# Fitting a nanobody to a charged and oily helical surface

The helices at this site mix oily side chains with acidic and basic ones. A binder must cover the hydrocarbon without stranding charges that would otherwise be surrounded by water. The target is a glutamyl-tRNA reductase dimerisation domain-containing protein from the TACK group of archaea, and the binder is a nanobody. All structures and changes in binding described here are computed, not measured.

Target sequence: MLIIQCISVQQTLLKEIEESRTWIDREKEETTYKRDLQKRIELINWVLENMKNPDIQPCPLIESKMNEIIDKINQTDSILKADKLHSELRILDWILYQVCINEK

Starting nanobody: QVKLEESGGGLVQAGGSLRLSCAASGSTFRIRVMGWFRQAPGKEREFVADILIRINYTYYADSVKGRFTIYRDNYKNTVYLQMNSLKPEDTAVYYCNANGGSSFPGYWGQGTQVTVSS

Modelled complex:
Amino acid sequence: MLIIQCISVQQTLLKEIEESRTWIDREKEETTYKRDLQKRIELINWVLENMKNPDIQPCPLIESKMNEIIDKINQTDSILKADKLHSELRILDWILYQVCINEK
Amino acid sequence: QVKLEESGGGLVQAGGSLRLSCAASGSTFRIRVMGWFRQAPGKEREFVADILIRINYTYYADSVKGRFTIYRDNYKNTVYLQMNSLKPEDTAVYYCNANGGSSFPGYWGQGTQVTVSS
């Protein structure tokens, strides 16, 4: 049961990486959209790597990262940095939903 | 499919206020983010504000901070943009966007015109 559920979540995350790479390949210019896709792959890989460690609980890990990002947004005066951090927050919210909420 | 219906646009004097509404209907169960973008003539579409529905977290473009407030109706899949202290620079077509947070393209409304006269 749990092994099948872990495989399903992993497959969903890997599919998102594949789809993101497809969109990156179609985007010929360096745009905010392309940068967001690259960060999405980075964050998904980060989660997948940590899930290989049985001592790590993935849901608290992702939640802690999101709280860290919210704090950084509130502390920065840089518009560009805040916009990038917000994009990361949105990506992590989606990952959290897949890993921790959407198990049905 | 998701349908987005925007309303509340119009003509207003500088310093005035408007409230935009965006109602989502259809297969809304995967919508995780709703927000607003705007496009002035001859310019590219730009981000205005969004809300992450699960954690009720709001984020604003720097140009509208302190003047605009985004909020949602928990029961209607409806998002509002309260626009105060409007400036001529806010003149644009305002578009609602709803998405699931994945790389999958989201859904867009048809837009509502906001015109701020000096």

Residues are numbered sequentially along each chain, not by an antibody scheme. Every replacement is in the nanobody, and each variant is made from and compared with the best design so far.

## 1. Going by predicted binding, would I regret ordering Tyr57Val/Ser102Thr?

Probably; predicted binding gets far worse. In the binder's CDR2 loop, Tyr57 lies against the target's Ile70 and Leu89, while the shorter valine reaches only Leu89. Binder Tyr59 also loses a hydrogen bond to the backbone of target Ala82. In CDR3, Thr102 keeps serine's contact with target Trp94, so the visible damage is in CDR2.

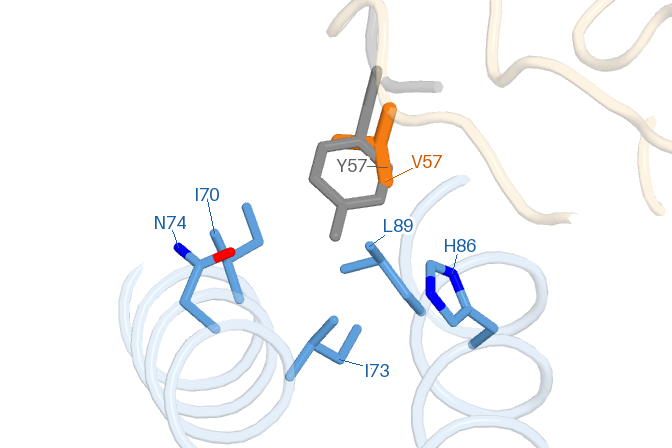
Tyr57Val, with the old side chain gray, the new one orange and target residues, including Ile70 and Leu89, blue. Each close-up shows one of several predicted models, with close polar atoms joined by dashes; a bond that most other predictions lack is treated as absent in the text.

## 2. Does Tyr57Ser/Ser102Phe bring about stronger binding?

No, predicted binding weakens sharply. Serine offers little to the target's oily Ile70 and Leu89, and phenylalanine adds bulk where Ser102 meets target Trp94. The variant cannot be placed reliably, so neither explanation can be checked.

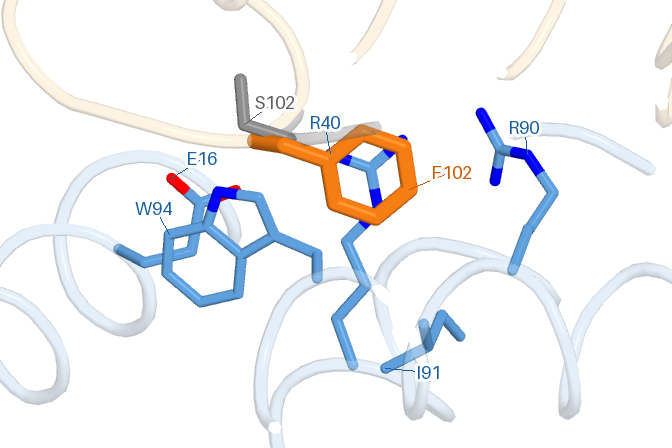
Ser102Phe near target Arg90, Ile91 and Trp94.

## 3. Does Asp50Ser/Tyr59Glu bind more tightly or more loosely?

Much more loosely, by prediction, and its position is uncertain. In CDR2, Asp50 hydrogen-bonds to target His86 and forms a salt bridge with Arg90. Tyr59 nestles against target Ile73, Ala82, Asp83 and His86, hydrogen-bonding to Asp83 and the backbones of Ala82 and Asp83. The replacements remove a paired charge and may put an unwelcome one near Asp83.

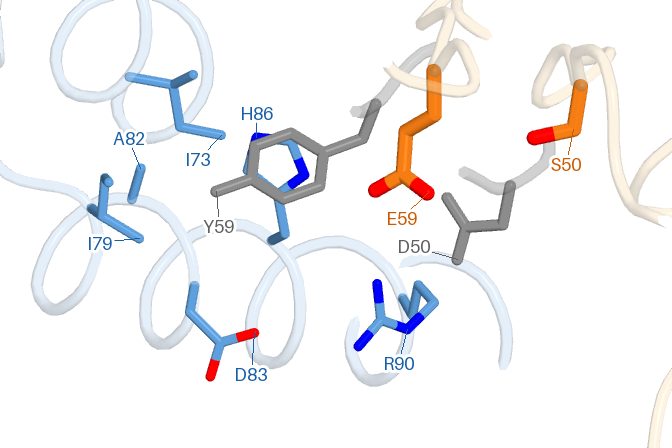
Asp50Ser/Tyr59Glu with target Asp83, His86 and Arg90.

## 4. Would Val33Ser/Tyr59Asp be expected to raise or lower binding?

Lower it greatly, with no dependable binding geometry. Val33, in CDR1, only grazes target Arg90, so the likelier problem is trading Tyr59's broad ring for a short acid near target Asp83.

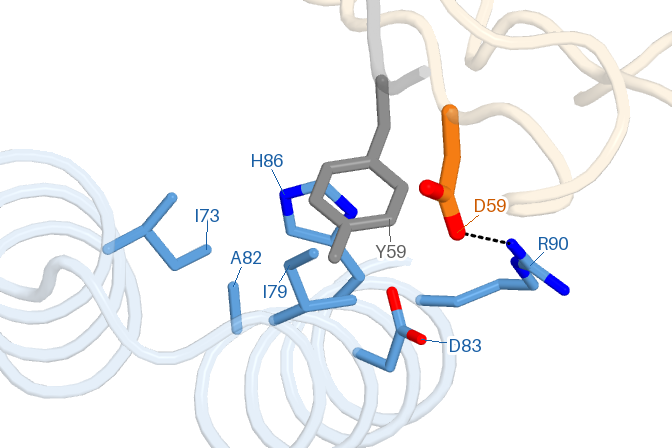
Tyr59Asp amid target Ile73, Ala82, Asp83 and His86.

## 5. Is Asn99Asp/Ser102Asp worse at binding the target?

No, it is predicted to be about equivalent. In CDR3, Asn99's hydrogen bond to target Arg90 and Ser102's contact with target Trp94 dwindle to light touches, and binder Ser103 loses its backbone bond to target Glu16. Binder Arg32 and Phe104 now rest on Trp94, perhaps compensating. The starting design stays.

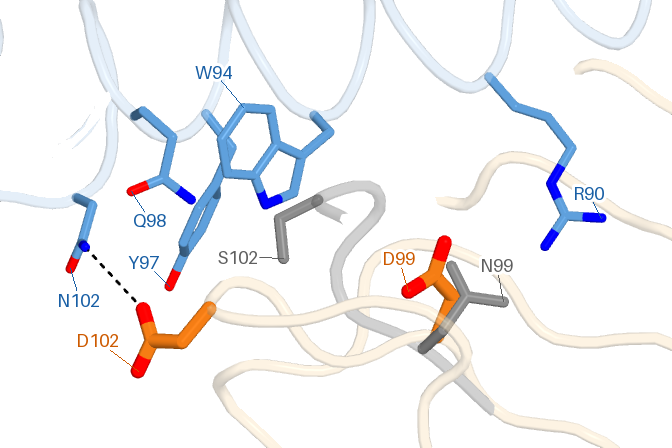
Asn99Asp/Ser102Asp near target Arg90 and Trp94, with the old binder laid onto the new pose.

## 6. After Arg32Asn/Asp50Leu, does the binder attach better?

No, it is modelled to attach far less well. In CDR1, Asn32 keeps arginine's contact with target Tyr97 and adds a hydrogen bond to Asp93. Leu50, however, cannot reproduce aspartate's bonds to target His86 and Arg90. Binder Tyr57 picks up a hydrogen bond to His86, but Tyr59 loses both of its bonds to the target's backbone. Disrupting this polar cluster plausibly outweighs the gains.

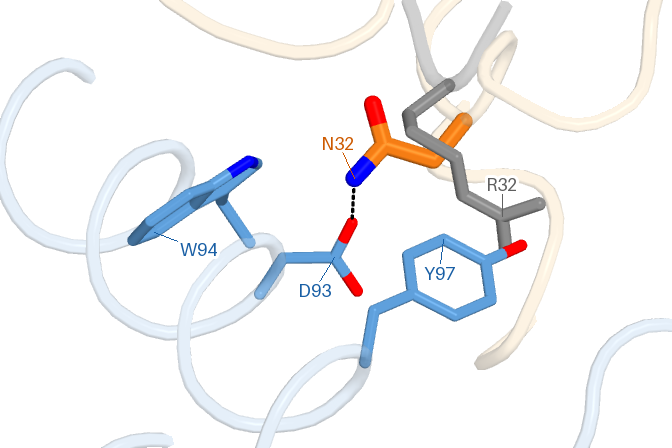
Arg32Asn beside target Asp93, Trp94 and Tyr97.

## 7. Is Asp50Ile/Tyr59Ile an order I would regret?

Probably, since computed binding falls steeply. Both isoleucines lean on target Arg90, and Ile59 also meets His86, but the hydrogen bonds and salt bridge of the old pair are gone. Binder Arg54 gains a contact with target Leu96. Hydrocarbon contact alone seems a poor substitute for those polar bonds.

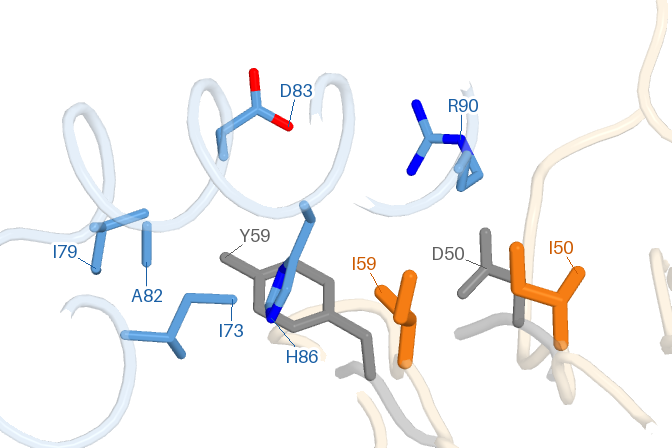
Asp50Ile/Tyr59Ile with target Asp83, His86 and Arg90.

## 8. Does Tyr59Trp/Gly101Met strengthen binding?

No, predicted binding is much weaker, and no trustworthy arrangement emerges. Tryptophan is aromatic but bulkier than tyrosine and lacks its hydroxyl. Methionine may restrict CDR3 where Gly101's backbone hydrogen-bonds to target Arg40. Either could spoil the fit.

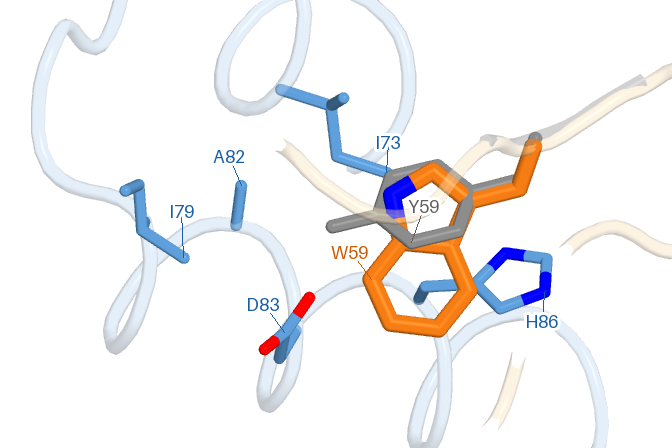
Tyr59Trp near target Ile73, Asp83 and His86, with the variant laid onto the earlier design's pose.

## 9. Is the hold of Arg32Ile/Ser103Trp tighter or looser?

Looser, according to the prediction. Ile32 keeps the contact with target Tyr97 and adds Trp94. Trp103 spreads over target Arg40, Arg90, Ile91 and Trp94, abandoning serine's hydrogen bonds to Glu16, while binder Ser102 leaves Trp94. With so much new contact, the decline has no clear structural explanation.

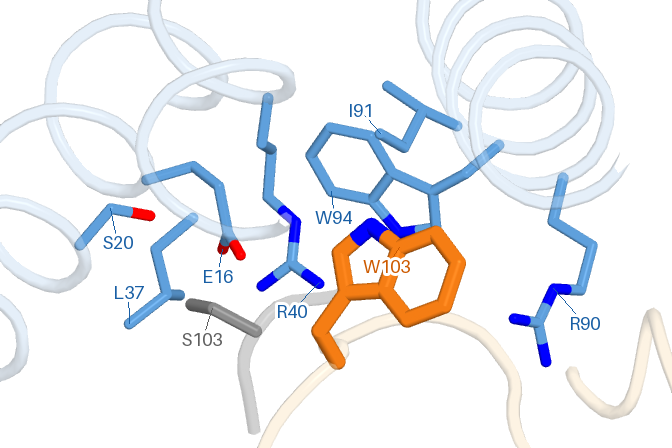
Ser103Trp among target Glu16, Arg40, Ile91 and Trp94.

## 10. Should Tyr57Ile/Ser103Asp raise binding or lower it?

Lower it substantially, most likely. Ile57 loses target Ile70 and only skims Leu89. Asp103 gives up serine's bonds to target Glu16, perhaps because the two acids repel, and just brushes Trp94. Binder Gly101 also lets go of target Arg40. New contacts from binder Val33 and Phe104 apparently do not compensate.

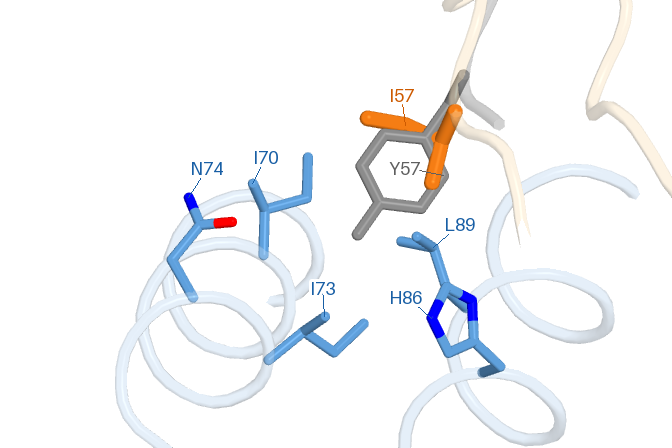
Tyr57Ile beside target Ile70, His86 and Leu89.

## 11. Is Val33Ile/Gly100Thr a poorer binder?

No, it is predicted to be better, and it becomes the best design so far. Isoleucine's extra carbon turns a glancing touch on target Arg90 into real packing; arginine has a hydrocarbon stem as well as a charged tip. In CDR3, Thr100 grazes target Trp94 as glycine does, though it might stiffen the loop. Their contributions cannot be separated, and both carry forward.

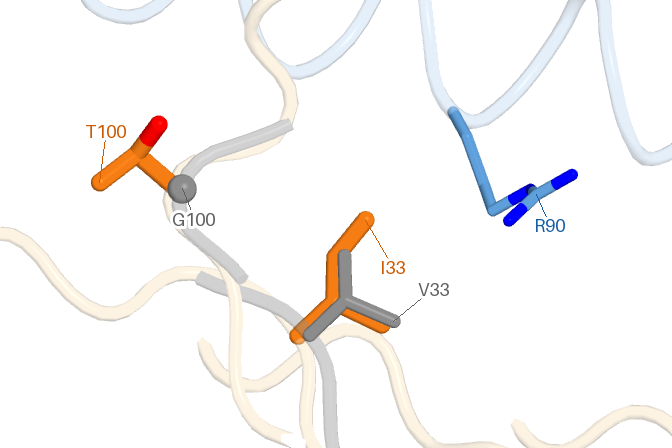
Val33Ile/Gly100Thr with target Arg90.

## 12. Does the binder attach better with Leu52Val/Arg54Lys?

No, far less well in the prediction. In CDR2, Leu52 sits against target Leu89, Arg90 and Asp93, whereas valine makes only faint contact with His86. Lys54 keeps the charge but loses arginine's salt bridge to target Asp93 and contact with Leu96. The binder shifts, and CDR3 loses its bonds to target Arg40 and Glu16. Chemically similar side chains may still differ too much in reach.

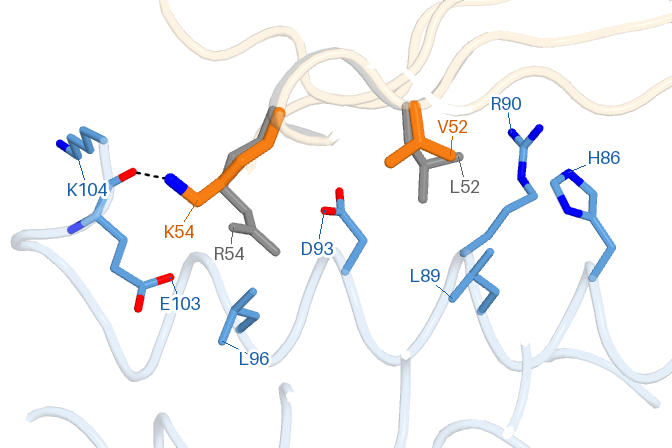
Leu52Val/Arg54Lys near target Leu89, Arg90, Asp93 and Leu96.

## 13. Would ordering Tyr57Leu/Tyr59Val be cause for regret?

Probably; expected binding is far worse, and the binder's placement is unresolved. Smaller side chains replace both rings along the target's Ile70, Ile73 and Leu89, and valine has no hydroxyl to offer target Asp83.

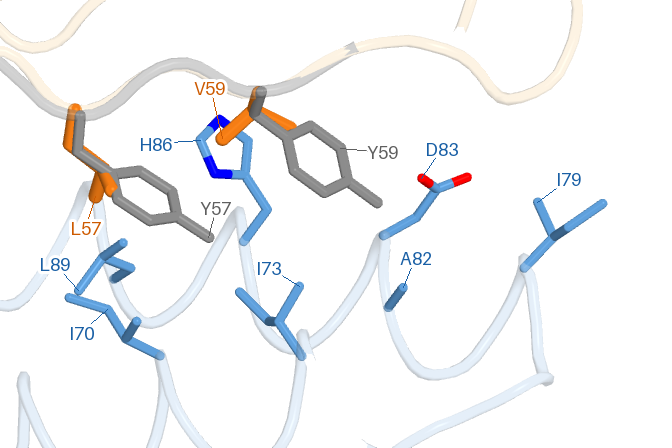
Tyr57Leu/Tyr59Val near target Ile70, Asp83 and Leu89, with the variant laid onto the earlier design's pose.

## 14. Does Tyr57Leu/Phe104Leu give stronger binding?

No; predicted binding roughly matches the best design so far, which is kept. Leu57 trades target Ile70 and Leu89 for His86, while binder Asp50 and Tyr59 each lose a hydrogen bond. In CDR3, Leu104 brushes target Glu19, where phenylalanine has no lasting contact. Since Tyr57Leu is tolerated here, Tyr59Val is the likelier culprit in the previous variant.

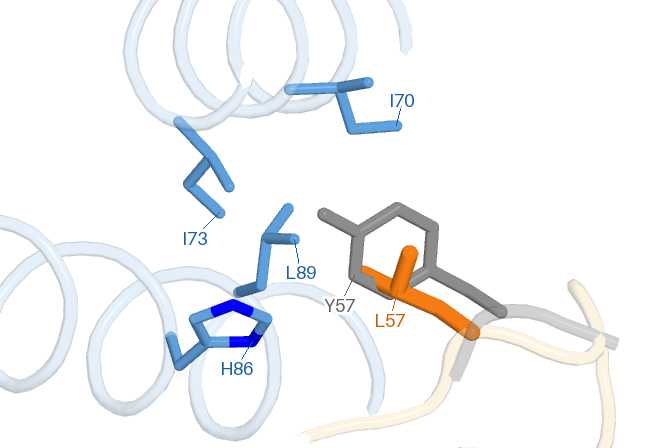
Tyr57Leu beside target Ile70, His86 and Leu89.

## 15. Does Leu52Ile/Tyr57Asn tighten or loosen binding?

It is predicted to loosen it greatly, leaving no credible model of the complex. Isoleucine branches closer to the backbone than leucine and may fit poorly against target Leu89, Arg90 and Asp93. Asparagine, meanwhile, is a polar partner for the target's oily Ile70 and Leu89.

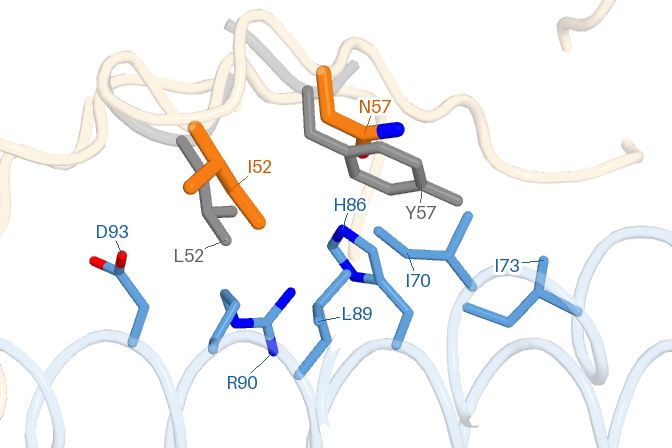
Leu52Ile/Tyr57Asn near target Ile70, Leu89 and Asp93.

## 16. Would Ile33Glu/Ser103Tyr be expected to move binding up or down?

Neither; it likely stays about level, and the variant is not kept. Glu33 swaps packing on target Arg90 for a salt bridge. Tyr103 leaves target Glu16 to lie on Arg40 and Trp94 and hydrogen-bond to Arg90. Binder Gly101 switches its backbone bond from target Arg40 to Trp94. The gains and losses seem to cancel.

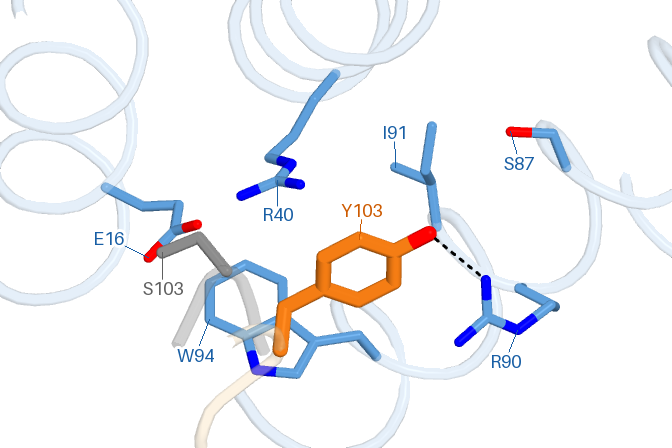
Ser103Tyr near target Arg40, Arg90 and Trp94, with the old binder laid onto the new pose.

## 17. Is Asp50His/Ser102Asp worse at binding?

Yes, far worse by prediction, and where it sits is unclear. Histidine puts a ring in place of the small acid bonded to target His86. Ser102Asp, beside target Trp94, is tolerated in variant 5, so suspicion falls mainly on Asp50His.

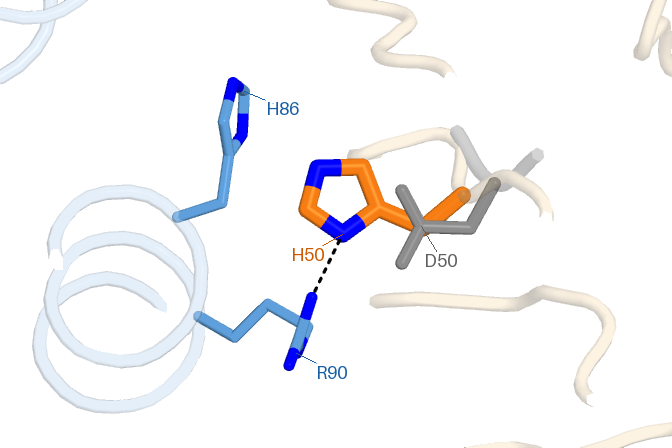
Asp50His beside target His86 and Arg90.

## 18. After Asp50Gly/Ser103Arg, is attachment any better?

No, computed attachment is much poorer, with no settled orientation. Glycine removes the side chain that engages target His86. Arg103 could in principle pair with target Glu16, serine's partner, but might also be repelled by target Arg40.

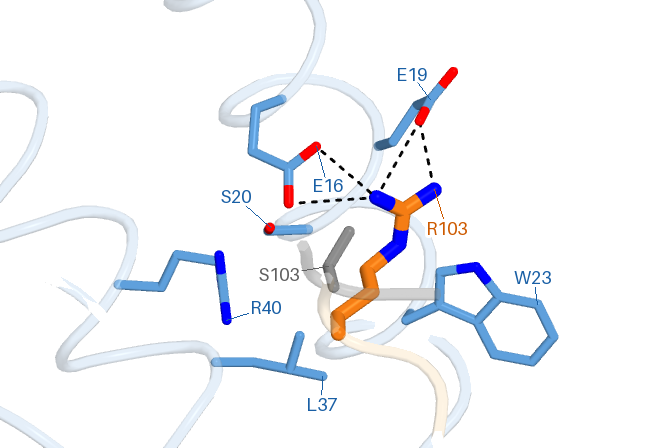
Ser103Arg near target Glu16, Glu19 and Arg40.

## 19. For binding, would I regret ordering Arg54His/Asn99Glu?

No, predicted binding improves, and both replacements are kept. His54 gives up arginine's contacts with target Asp93 and Leu96 and settles against Ile101. Asn99 has no steady partner in the best design so far, but the longer, charged Glu99 forms a salt bridge with target Arg90. Binder Ile55 gains target Met66, and binder Arg32 and Gly101 engage target Trp94, while CDR3 loses backbone bonds to target Arg40 and Glu16. The new salt bridge plausibly helps, though neither replacement is tested alone.

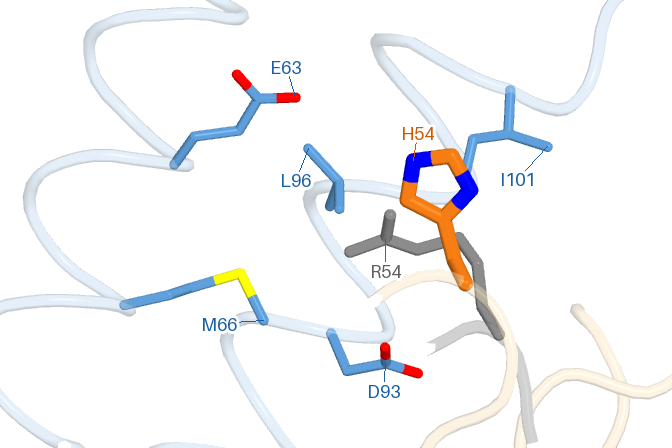
Arg54His near target Met66, Asp93, Leu96 and Ile101.

## Which design comes out best?

The best carries Val33Ile/Arg54His/Asn99Glu/Gly100Thr. It is predicted to bind far better than the starting nanobody, with a confidently modelled interface.

Final sequence: QVKLEESGGGLVQAGGSLRLSCAASGSTFRIRIMGWFRQAPGKEREFVADILIHINYTYYADSVKGRFTIYRDNYKNTVYLQMNSLKPEDTAVYYCNAETGSSFPGYWGQGTQVTVSS

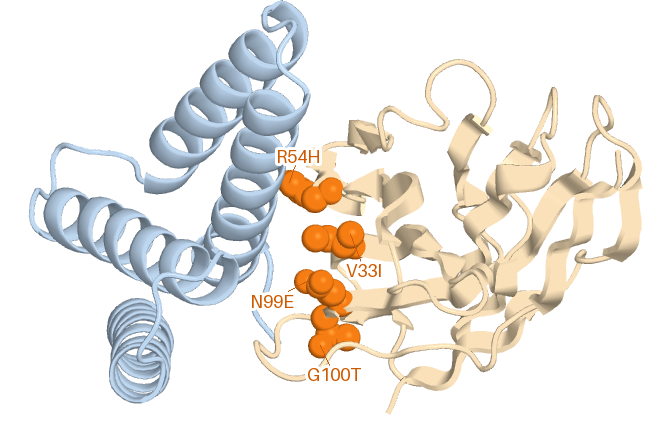
The final complex, target pale blue and binder pale orange, with side chains that differ from the start as orange spheres.

## What does this target want from a binder?

The predictions favor keeping three CDR2 residues: Tyr59, with its ring and hydroxyl at target Ile73, Ala82, Asp83 and His86; Asp50, a small acid for target His86 and Arg90; and Leu52, against target Leu89 and Asp93. Every variant replacing one of them fares far worse, though always alongside a second replacement. Binder position 57 appears to want a sizeable hydrophobic side chain, with tyrosine covering target Ile70 and Leu89 and leucine tolerated in one pairing.

Around target Arg90, the favored design adds packing from Ile33 and a second acid, Glu99. Binder Arg32 pairs with target Asp93 and rests on Trp94 and Tyr97, while His54 and Ile55 cover target Ile101 and Met66. CDR3 seems more forgiving, with several contact patterns giving similar results.

The predictions argue against removing the acid at binder position 50, putting an acid or a differently shaped hydrophobe at 59, using valine or isoleucine at 52 or 57, and placing small polar residues at 57.